The target is an M15 family peptidase from Hymenobacter.

Target sequence: MATTAQLTKRYGAAYPRSAAFETRWMEMYTLPIWLKPHFATVYEGKPVTRIWMNKDAIEPFEAVMHELVCTGLIHEIKTYDGCYNPRLMRGLNTPSVHSWGLAFDFNAKLNPLGKAPYGPGMFTREFVAVWKKHGFTAGADFGKGRSDAMHFEFTRKAV

Starting binder sequence: MTKDEKFFKRMKKEMDNFFKLVAKNPPKTEKALLKVMKEFYAALEAEFKTEKQEKRVKKEFEKQAKTAIKDHRKRMAQ

Modelled complex:
């Protein structure tokens, strides 16, 4: 899990929003044909067909999605709730990892910030394990009282 | 490049990417592999507008699927 300093060293300052960062590091990932049907209603009942994300996250994200499809765990996803969102973390002067387009939120209503992970209707341990296998840090692991089960981030290339 | 050549180049890229991912992270069973390949092919079919497009894509898909099944059986036999 990379620190703010490590992320800034590799990607530059991503907050406040920067055209330089976006031009160099962000890419519109068009969902491949095998993934698109699983995202047909995930955004307020509407499809998601493209996700603006950091180039470094594309291959690991695609590997996660492919394994979720192959195992059927993809059906745990009910909503897509964001990736790139330049903002400061609550009560801090540090940007959210979403500010670098390296974090993904799913099922925000079912997996709210601060709720203990793995409860009824929340992501299973098997689902979370697929993300971790492909180099993501899962917010389910942030610790008691700080768990963010909706959240998955890929910061490994900055370490 | 013709419309049909552009279409096939796009479909070939989709198939290459899909089967690369299958090789990297293979389904646990042959049944699961066949299921995900069937679902993928159904998604490709939604892109076809002509029989010419279908015929060429089907040929390439079957070639790559045959290889994927052969490689998967090899992995399961060890």

Every structure and binding outcome described here is a computational prediction, not a measurement.

Trial 1, E14K+L21A+F40M, scores far below the starting design, which remains the baseline. In the binder's first helix, Glu14 packs against target Pro32 and Ile33 and hydrogen-bonds to the Ile33 backbone, while Leu21 contacts target Trp34, Glu62 and His66. Phe40, in the second helix, also meets Trp34. The variant cannot be placed reliably, perhaps because it disturbs both sides of the grip on this hydrophobic loop.

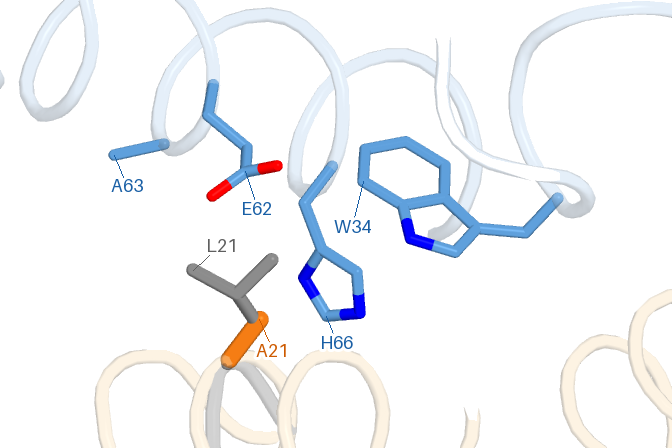
L21A near target Trp34, Glu62, Ala63 and His66, with the variant laid onto the earlier pose (old side chain gray, new one orange, target residues blue). Only one of the repeated predictions is pictured each time, with dashes for its possible hydrogen bonds; the text follows the consensus of the predictions, so the two can differ.

Trial 2, R10Y+N25Y+A32S, is a far better predicted binder and becomes the baseline. Where Arg10 only grazed target Ile33, Tyr10 packs against it. In the binder's loop, Tyr25 replaces the glancing contacts of Asn25 with packing on target Ala63 and His134, plus a backbone hydrogen bond to His66. Ser32, like the alanine, hardly reaches target Cys70, and binder Glu47 loses its packing on Ile33. The broad tyrosine rings plausibly bury more surface, though neither is tested alone.

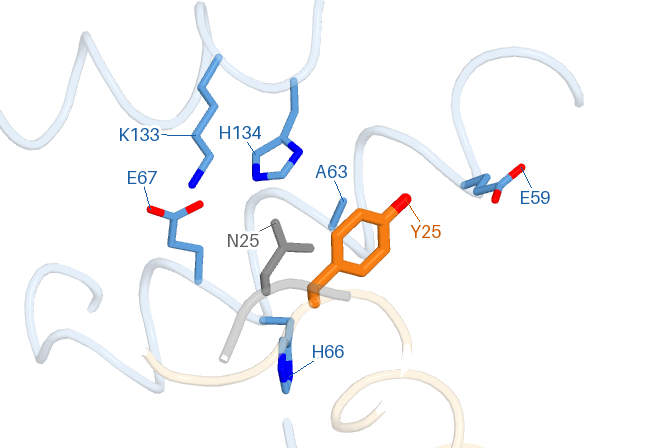
N25Y with target Glu59, Ala63, His66, Glu67, Lys133 and His134.

Trial 3, V22E, is predicted to be very damaging. This first-helix position only brushes target His66 with either side chain, so the contacts do not explain the drop. An added negative charge near target Glu62 and Glu67 is one possibility.

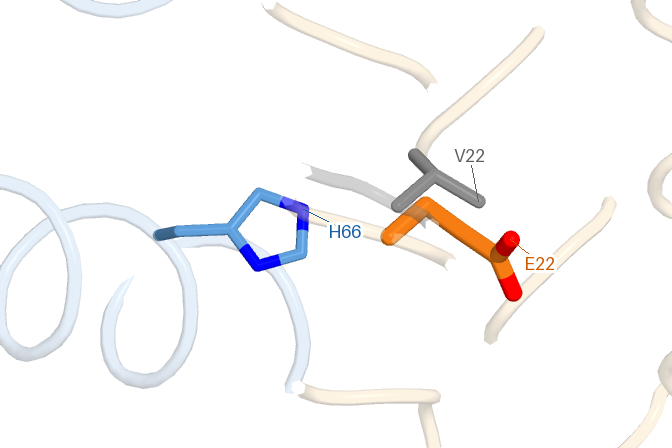
V22E beside target His66.

In trial 4, F18I scores far below the baseline. Ile18 in the first helix still contacts target Trp34, as Phe18 did, but the binder shifts. Its Glu14 loses both packing and hydrogen bonding to target Ile33, and its Leu21 leaves Trp34. New contacts, including a salt bridge from binder Lys28 to target Glu126, do not compensate. A flat ring probably seats against the tryptophan better than a branched aliphatic group does.

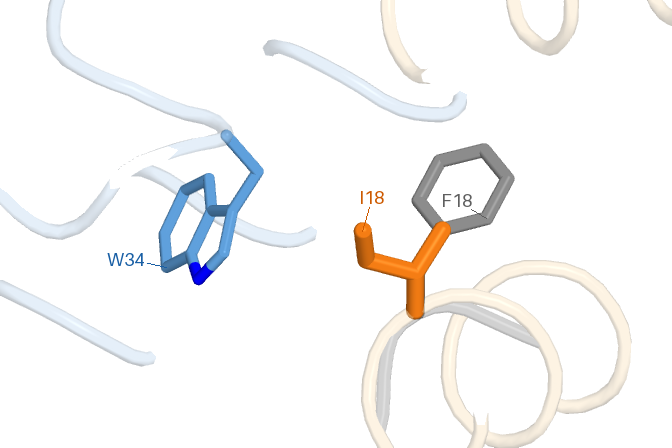
F18I and target Trp34, with the old binder laid onto the new pose.

Trial 5, L21I+F40Y+L44F, gives a much poorer predicted binder with no dependable pose. In the baseline, these three binder residues together cover target Ile33 and Trp34, with Leu21 also reaching Glu62 and His66. The mutations look conservative, but a moved branch, an added hydroxyl and a larger ring may be too much for a close fit.

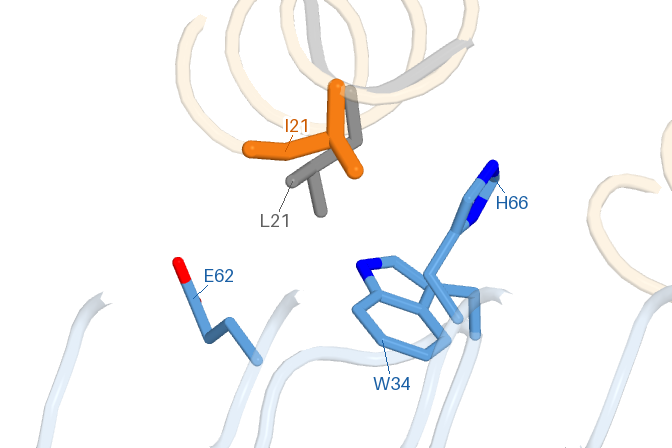
L21I near target Trp34, Glu62 and His66, with the variant laid onto the earlier pose.

Trial 6, Y10I+K24Y+A43Y, also scores far below the baseline, and its placement is uncertain. Binder Tyr10 and Ala43 had packed on target Ile33, and Lys24 had formed a salt bridge with target Glu59. Tyrosine cannot keep that charge pair at 24 and may crowd the interface at 43.

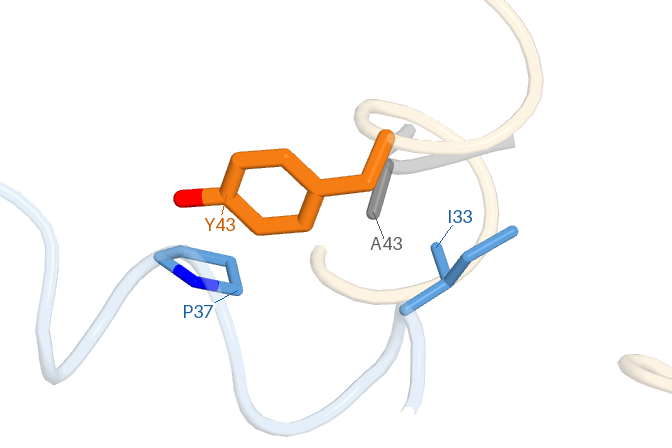
A43Y next to target Ile33 and Pro37.

For trial 7, E14R+L21E+K24E is predicted to be severely damaging, and no convincing complex emerges. The mutations replace the glutamate bonded to the target Ile33 backbone, put a charge where leucine met target Trp34 and Glu62, and turn the partner of target Glu59 into another acid. Repulsion from the target's glutamates is a likely contributor.

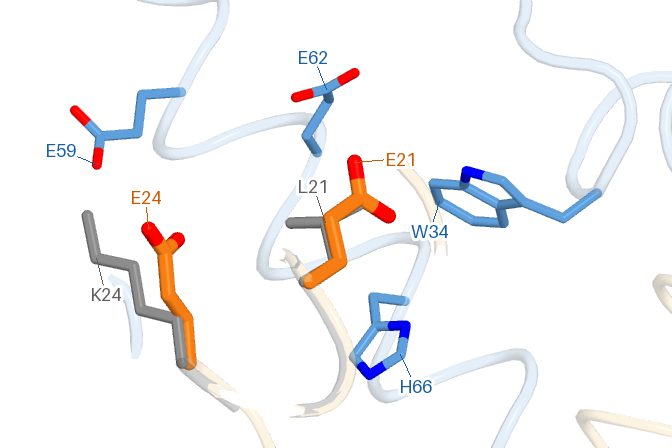
L21E and K24E near target Trp34, Glu59, Glu62 and His66, with the variant laid onto the earlier pose.

Trial 8, K24R+P27Y+L44I, is a far poorer predicted binder. Arg24 keeps the charge but not the salt bridge to target Glu59. In the loop, Tyr27 retains the proline's contact with target Cys70 and adds a hydrogen bond to His66, while Ile44 still meets target Ile33. Binder Tyr25, however, trades Ala63, His134 and its backbone hydrogen bond for packing on target His66, Glu67 and Cys70. Losing the rigid proline may have rearranged the loop.

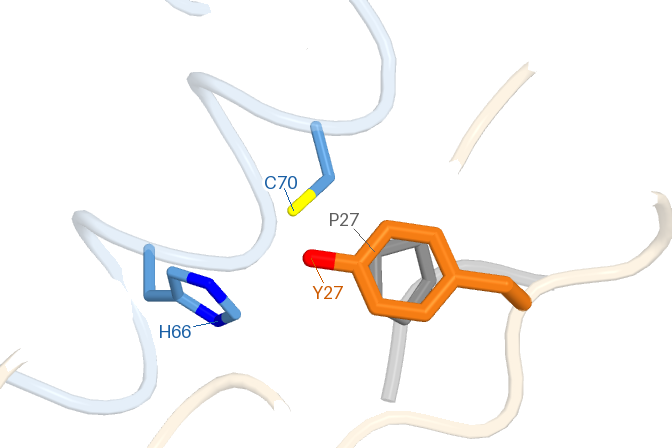
P27Y with target His66 and Cys70.

Trial 9, S32I, scores above the baseline and is carried forward. Ser32, in the second helix, scarcely touched target Cys70, whereas isoleucine packs against it. Binder Tyr25 also gains packing on target His66, and Glu47 regains target Ile33. This single mutation suggests that the fairly nonpolar cysteine suits a hydrophobic partner long enough to reach it.

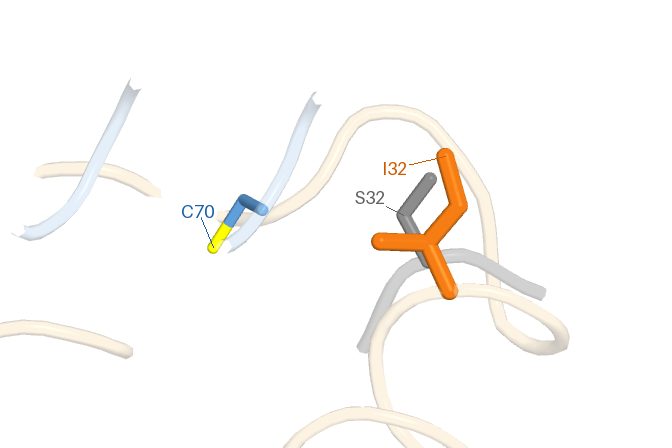
S32I beside target Cys70.

Trial 10, Y25Q+I32A+A65E, yields a poorer predicted binder. Gln25 packs on target Ala63 and hydrogen-bonds to its backbone, but lacks the tyrosine's contacts with His66 and His134. Ala32 largely loses touch with target Cys70. Position 65, in the binder's third helix, has no lasting target contact either way, so reduced packing at the other two is the likelier cause.

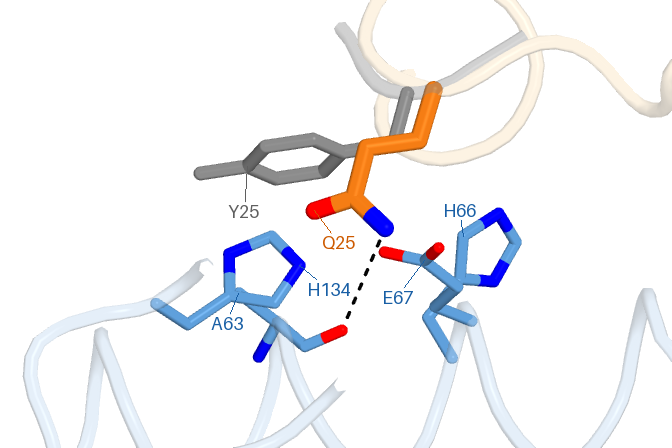
Y25Q with target Ala63, His66, Glu67 and His134.

In trial 11, N17H+F18Y+T29S is predicted to be advantageous and becomes the baseline. Asn17 had no consistent partner, but His17 hydrogen-bonds from the first helix to the carboxylate of target Glu62. Tyr18 preserves the aromatic packing on target Trp34, and loop position 29 stays out of steady contact. The hydrogen bond is the most visible explanation, although the trial does not isolate it.

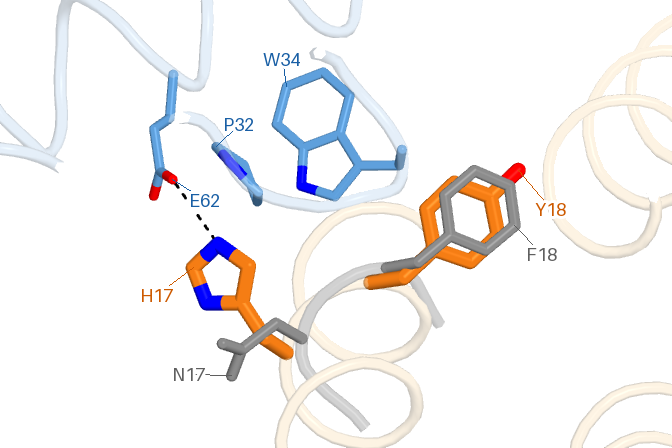
N17H and F18Y with target Pro32, Trp34 and Glu62.

Trial 12, L21T, scores far below the baseline. Leu21 packed on target Trp34, but Thr21 lies against His66 and Cys70 in a shifted pose. Binder Tyr18 also leaves Trp34 for Cys70, and the hydrogen bonds from Glu14 to target Ile33 and from His17 to target Glu62 disappear. Leucine's length and nonpolar shape seem to hold the first helix in register.

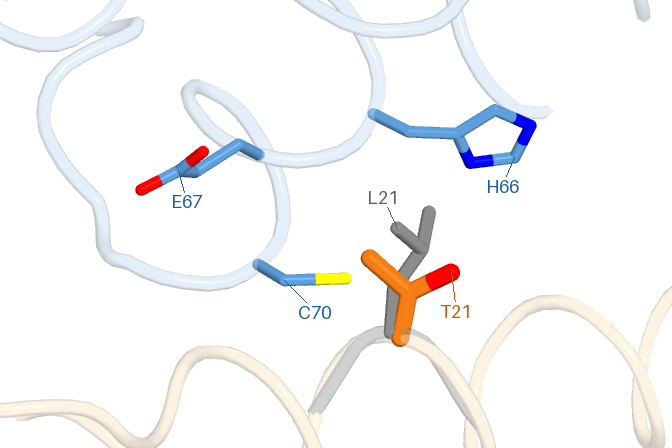
L21T with target His66, Glu67 and Cys70, showing the old binder laid onto the new pose.

Trial 13, V36Y+A43F+L44W, is predicted to be highly damaging and leaves the binding mode unresolved. Along the second helix, Val36 had contacted target Cys70, Ala43 target Ile33 and Pro37, and Leu44 target Ile33. Three large rings probably overfill a face that already fits closely.

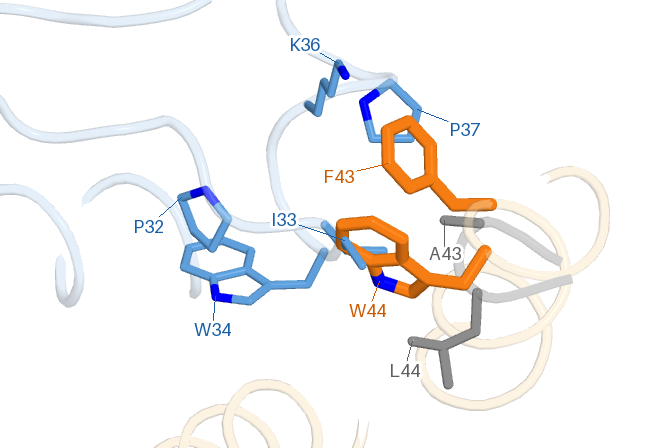
A43F and L44W near target Pro32, Ile33, Trp34, Lys36 and Pro37, with the variant laid onto the earlier pose.

With Y10R+Y18Q+P27L, trial 14 is a much poorer predicted binder and has no trustworthy pose. The original side chains packed on target Ile33, Trp34 and Cys70, respectively. Two rings give way to flexible polar groups and the loop loses its proline, any of which could loosen the fit.

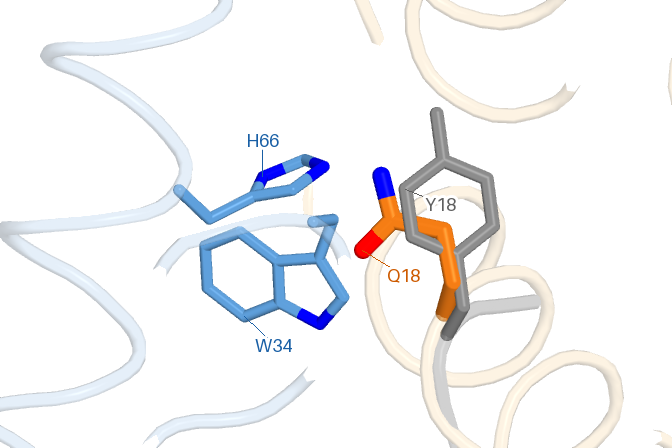
Y18Q near target Trp34 and His66.

Trial 15, H17Y+L21H+E39R, scores far below the baseline. The binder shifts, with Tyr17 and His21 both on target His66 instead of Glu62 and Trp34, respectively. Arg39 packs on and hydrogen-bonds to target His75, whereas Glu39 only skimmed target His38 and Val69. Binder Glu14 loses its hydrogen bond, Tyr18 its packing on Trp34 and Lys24 its salt bridge. As with threonine, a polar residue at 21 accompanies a slip away from the tryptophan.

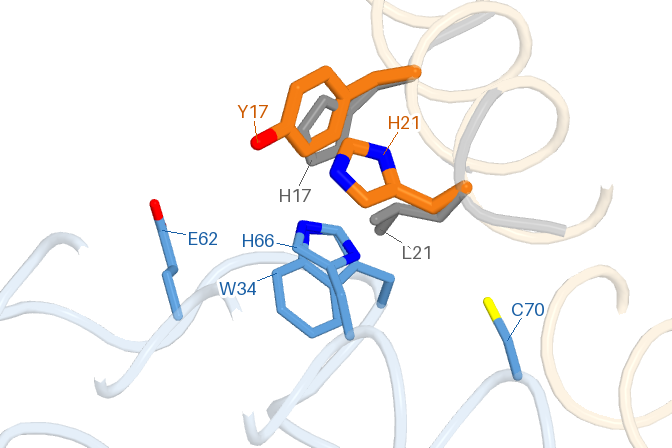
H17Y and L21H with target Trp34, Glu62, His66 and Cys70, showing the old binder laid onto the new pose.

Trial 16, V22I+F40L+A43F, is predicted to be strongly damaging. Ile22 makes fuller contact with target His66, and Phe43 adds target Trp34 to the alanine's partners. Yet Leu40 hardly reaches target Ile33 and Trp34, both of which Phe40 covered, and binder Tyr10 and Glu47 lose Ile33. Moving the bulk one helical turn along may prop the interface open.

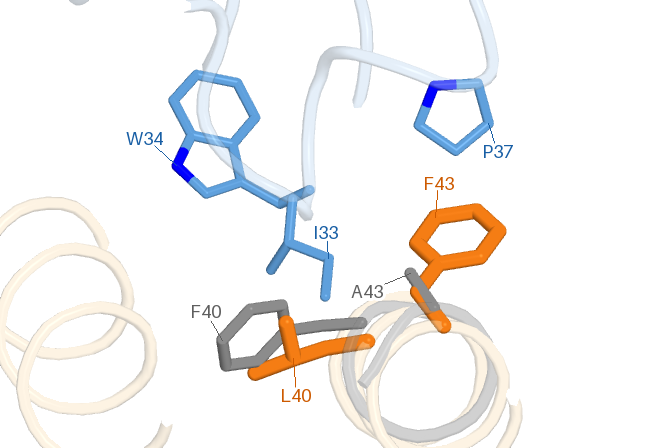
A43F and F40L with target Ile33, Trp34 and Pro37.

Trial 17, H17G+Y25S+V36L, is a far poorer predicted binder. Gly17 cannot reach target Glu62 and may weaken the helix. Ser25 keeps the backbone hydrogen bond to target His66 but none of the ring's packing. Leu36 still meets target Cys70, although binder Ile32 no longer does. Binder Lys24 and Ala43 also lose target Glu59 and Ile33, respectively, suggesting a general loosening.

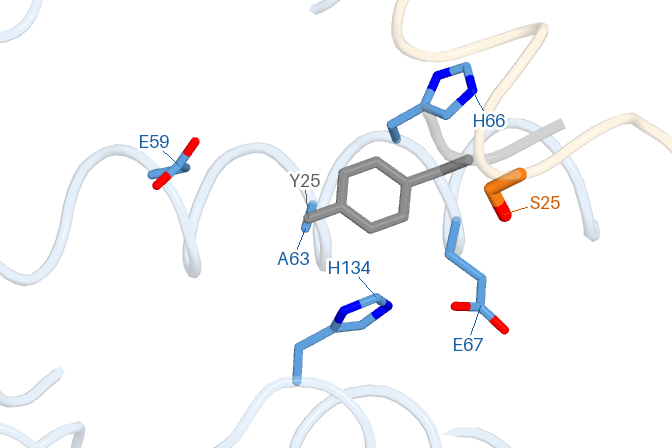
Y25S with target Glu59, Ala63, His66, Glu67 and His134.

In trial 18, M11F+V22L+E47R scores below the baseline. Phe11 and Arg47 both keep their predecessors' packing on target Ile33, and Leu22 contacts target His66 more fully than valine did. Arg47, however, brings a positive charge close to target Lys36, which formed a salt bridge with Glu47 in the starting design. That repulsion may account for the decline.

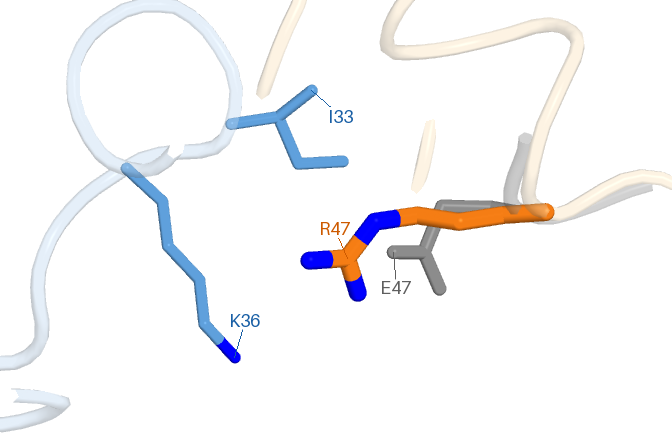
E47R beside target Ile33 and Lys36.

Trial 19, K24W+I32T+F40W, is predicted to be very damaging. Trp24 offers no substitute for the salt bridge to target Glu59, and Thr32 leaves target Cys70 to graze Thr71 and Gly72. Trp40 keeps target Trp34 but loses Ile33, as do binder Tyr10 and Glu14 in the shifted pose. The larger ring may not fit, though its effect cannot be separated from the other losses.

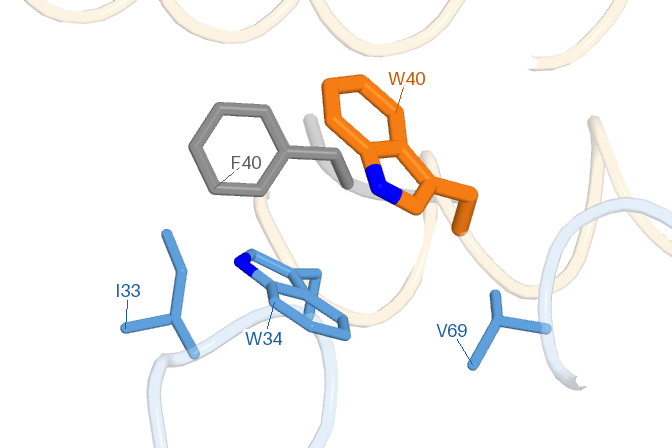
F40W with target Ile33, Trp34 and Val69.

The best design overall comes from trial 11. It carries R10Y+N17H+F18Y+N25Y+T29S+A32I, scores far above the start and has a confidently predicted interface.

Final binder sequence: MTKDEKFFKYMKKEMDHYFKLVAKYPPKSEKILLKVMKEFYAALEAEFKTEKQEKRVKKEFEKQAKTAIKDHRKRMAQ

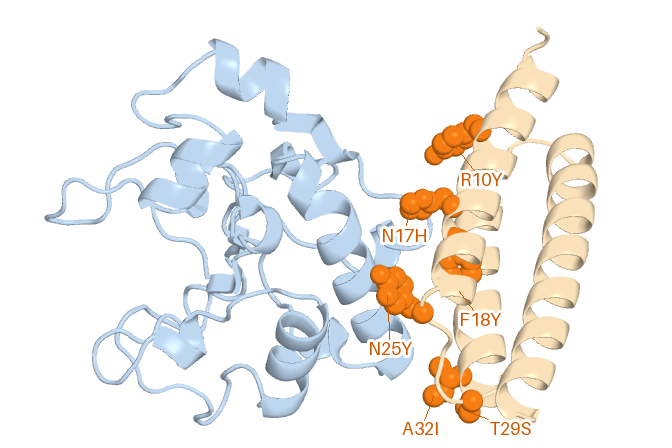
The whole final complex, with the target pale blue, the binder pale orange and side chains that differ from the start as orange spheres.

The predictions favor a binder that closely surrounds target Ile33 and Trp34. Binder Tyr10, Met11, Glu14, Ala43, Leu44 and Glu47 pack on Ile33, Tyr18 and Leu21 on Trp34, and Phe40 on both. Single mutations support an aromatic ring at 18 and leucine at 21. Combined mutations suggest keeping phenylalanine at 40 and a small residue at 43.

Along the neighboring target helix, the predictions favor a hydrophobic residue at binder position 32, joining Pro27 and Val36 around Cys70, and tyrosine at 25 against target Ala63, His66 and His134. The favored polar links run from binder Glu14 to the target Ile33 backbone, His17 to Glu62, and Lys24 to Glu59. The changes to avoid, on this computed evidence, are polar residues at 21, glutamate at 22, a positive charge facing target Lys36, and extra aromatic bulk on the second helix. New contacts do not pay when they come with a loosened hold on Ile33 and Trp34.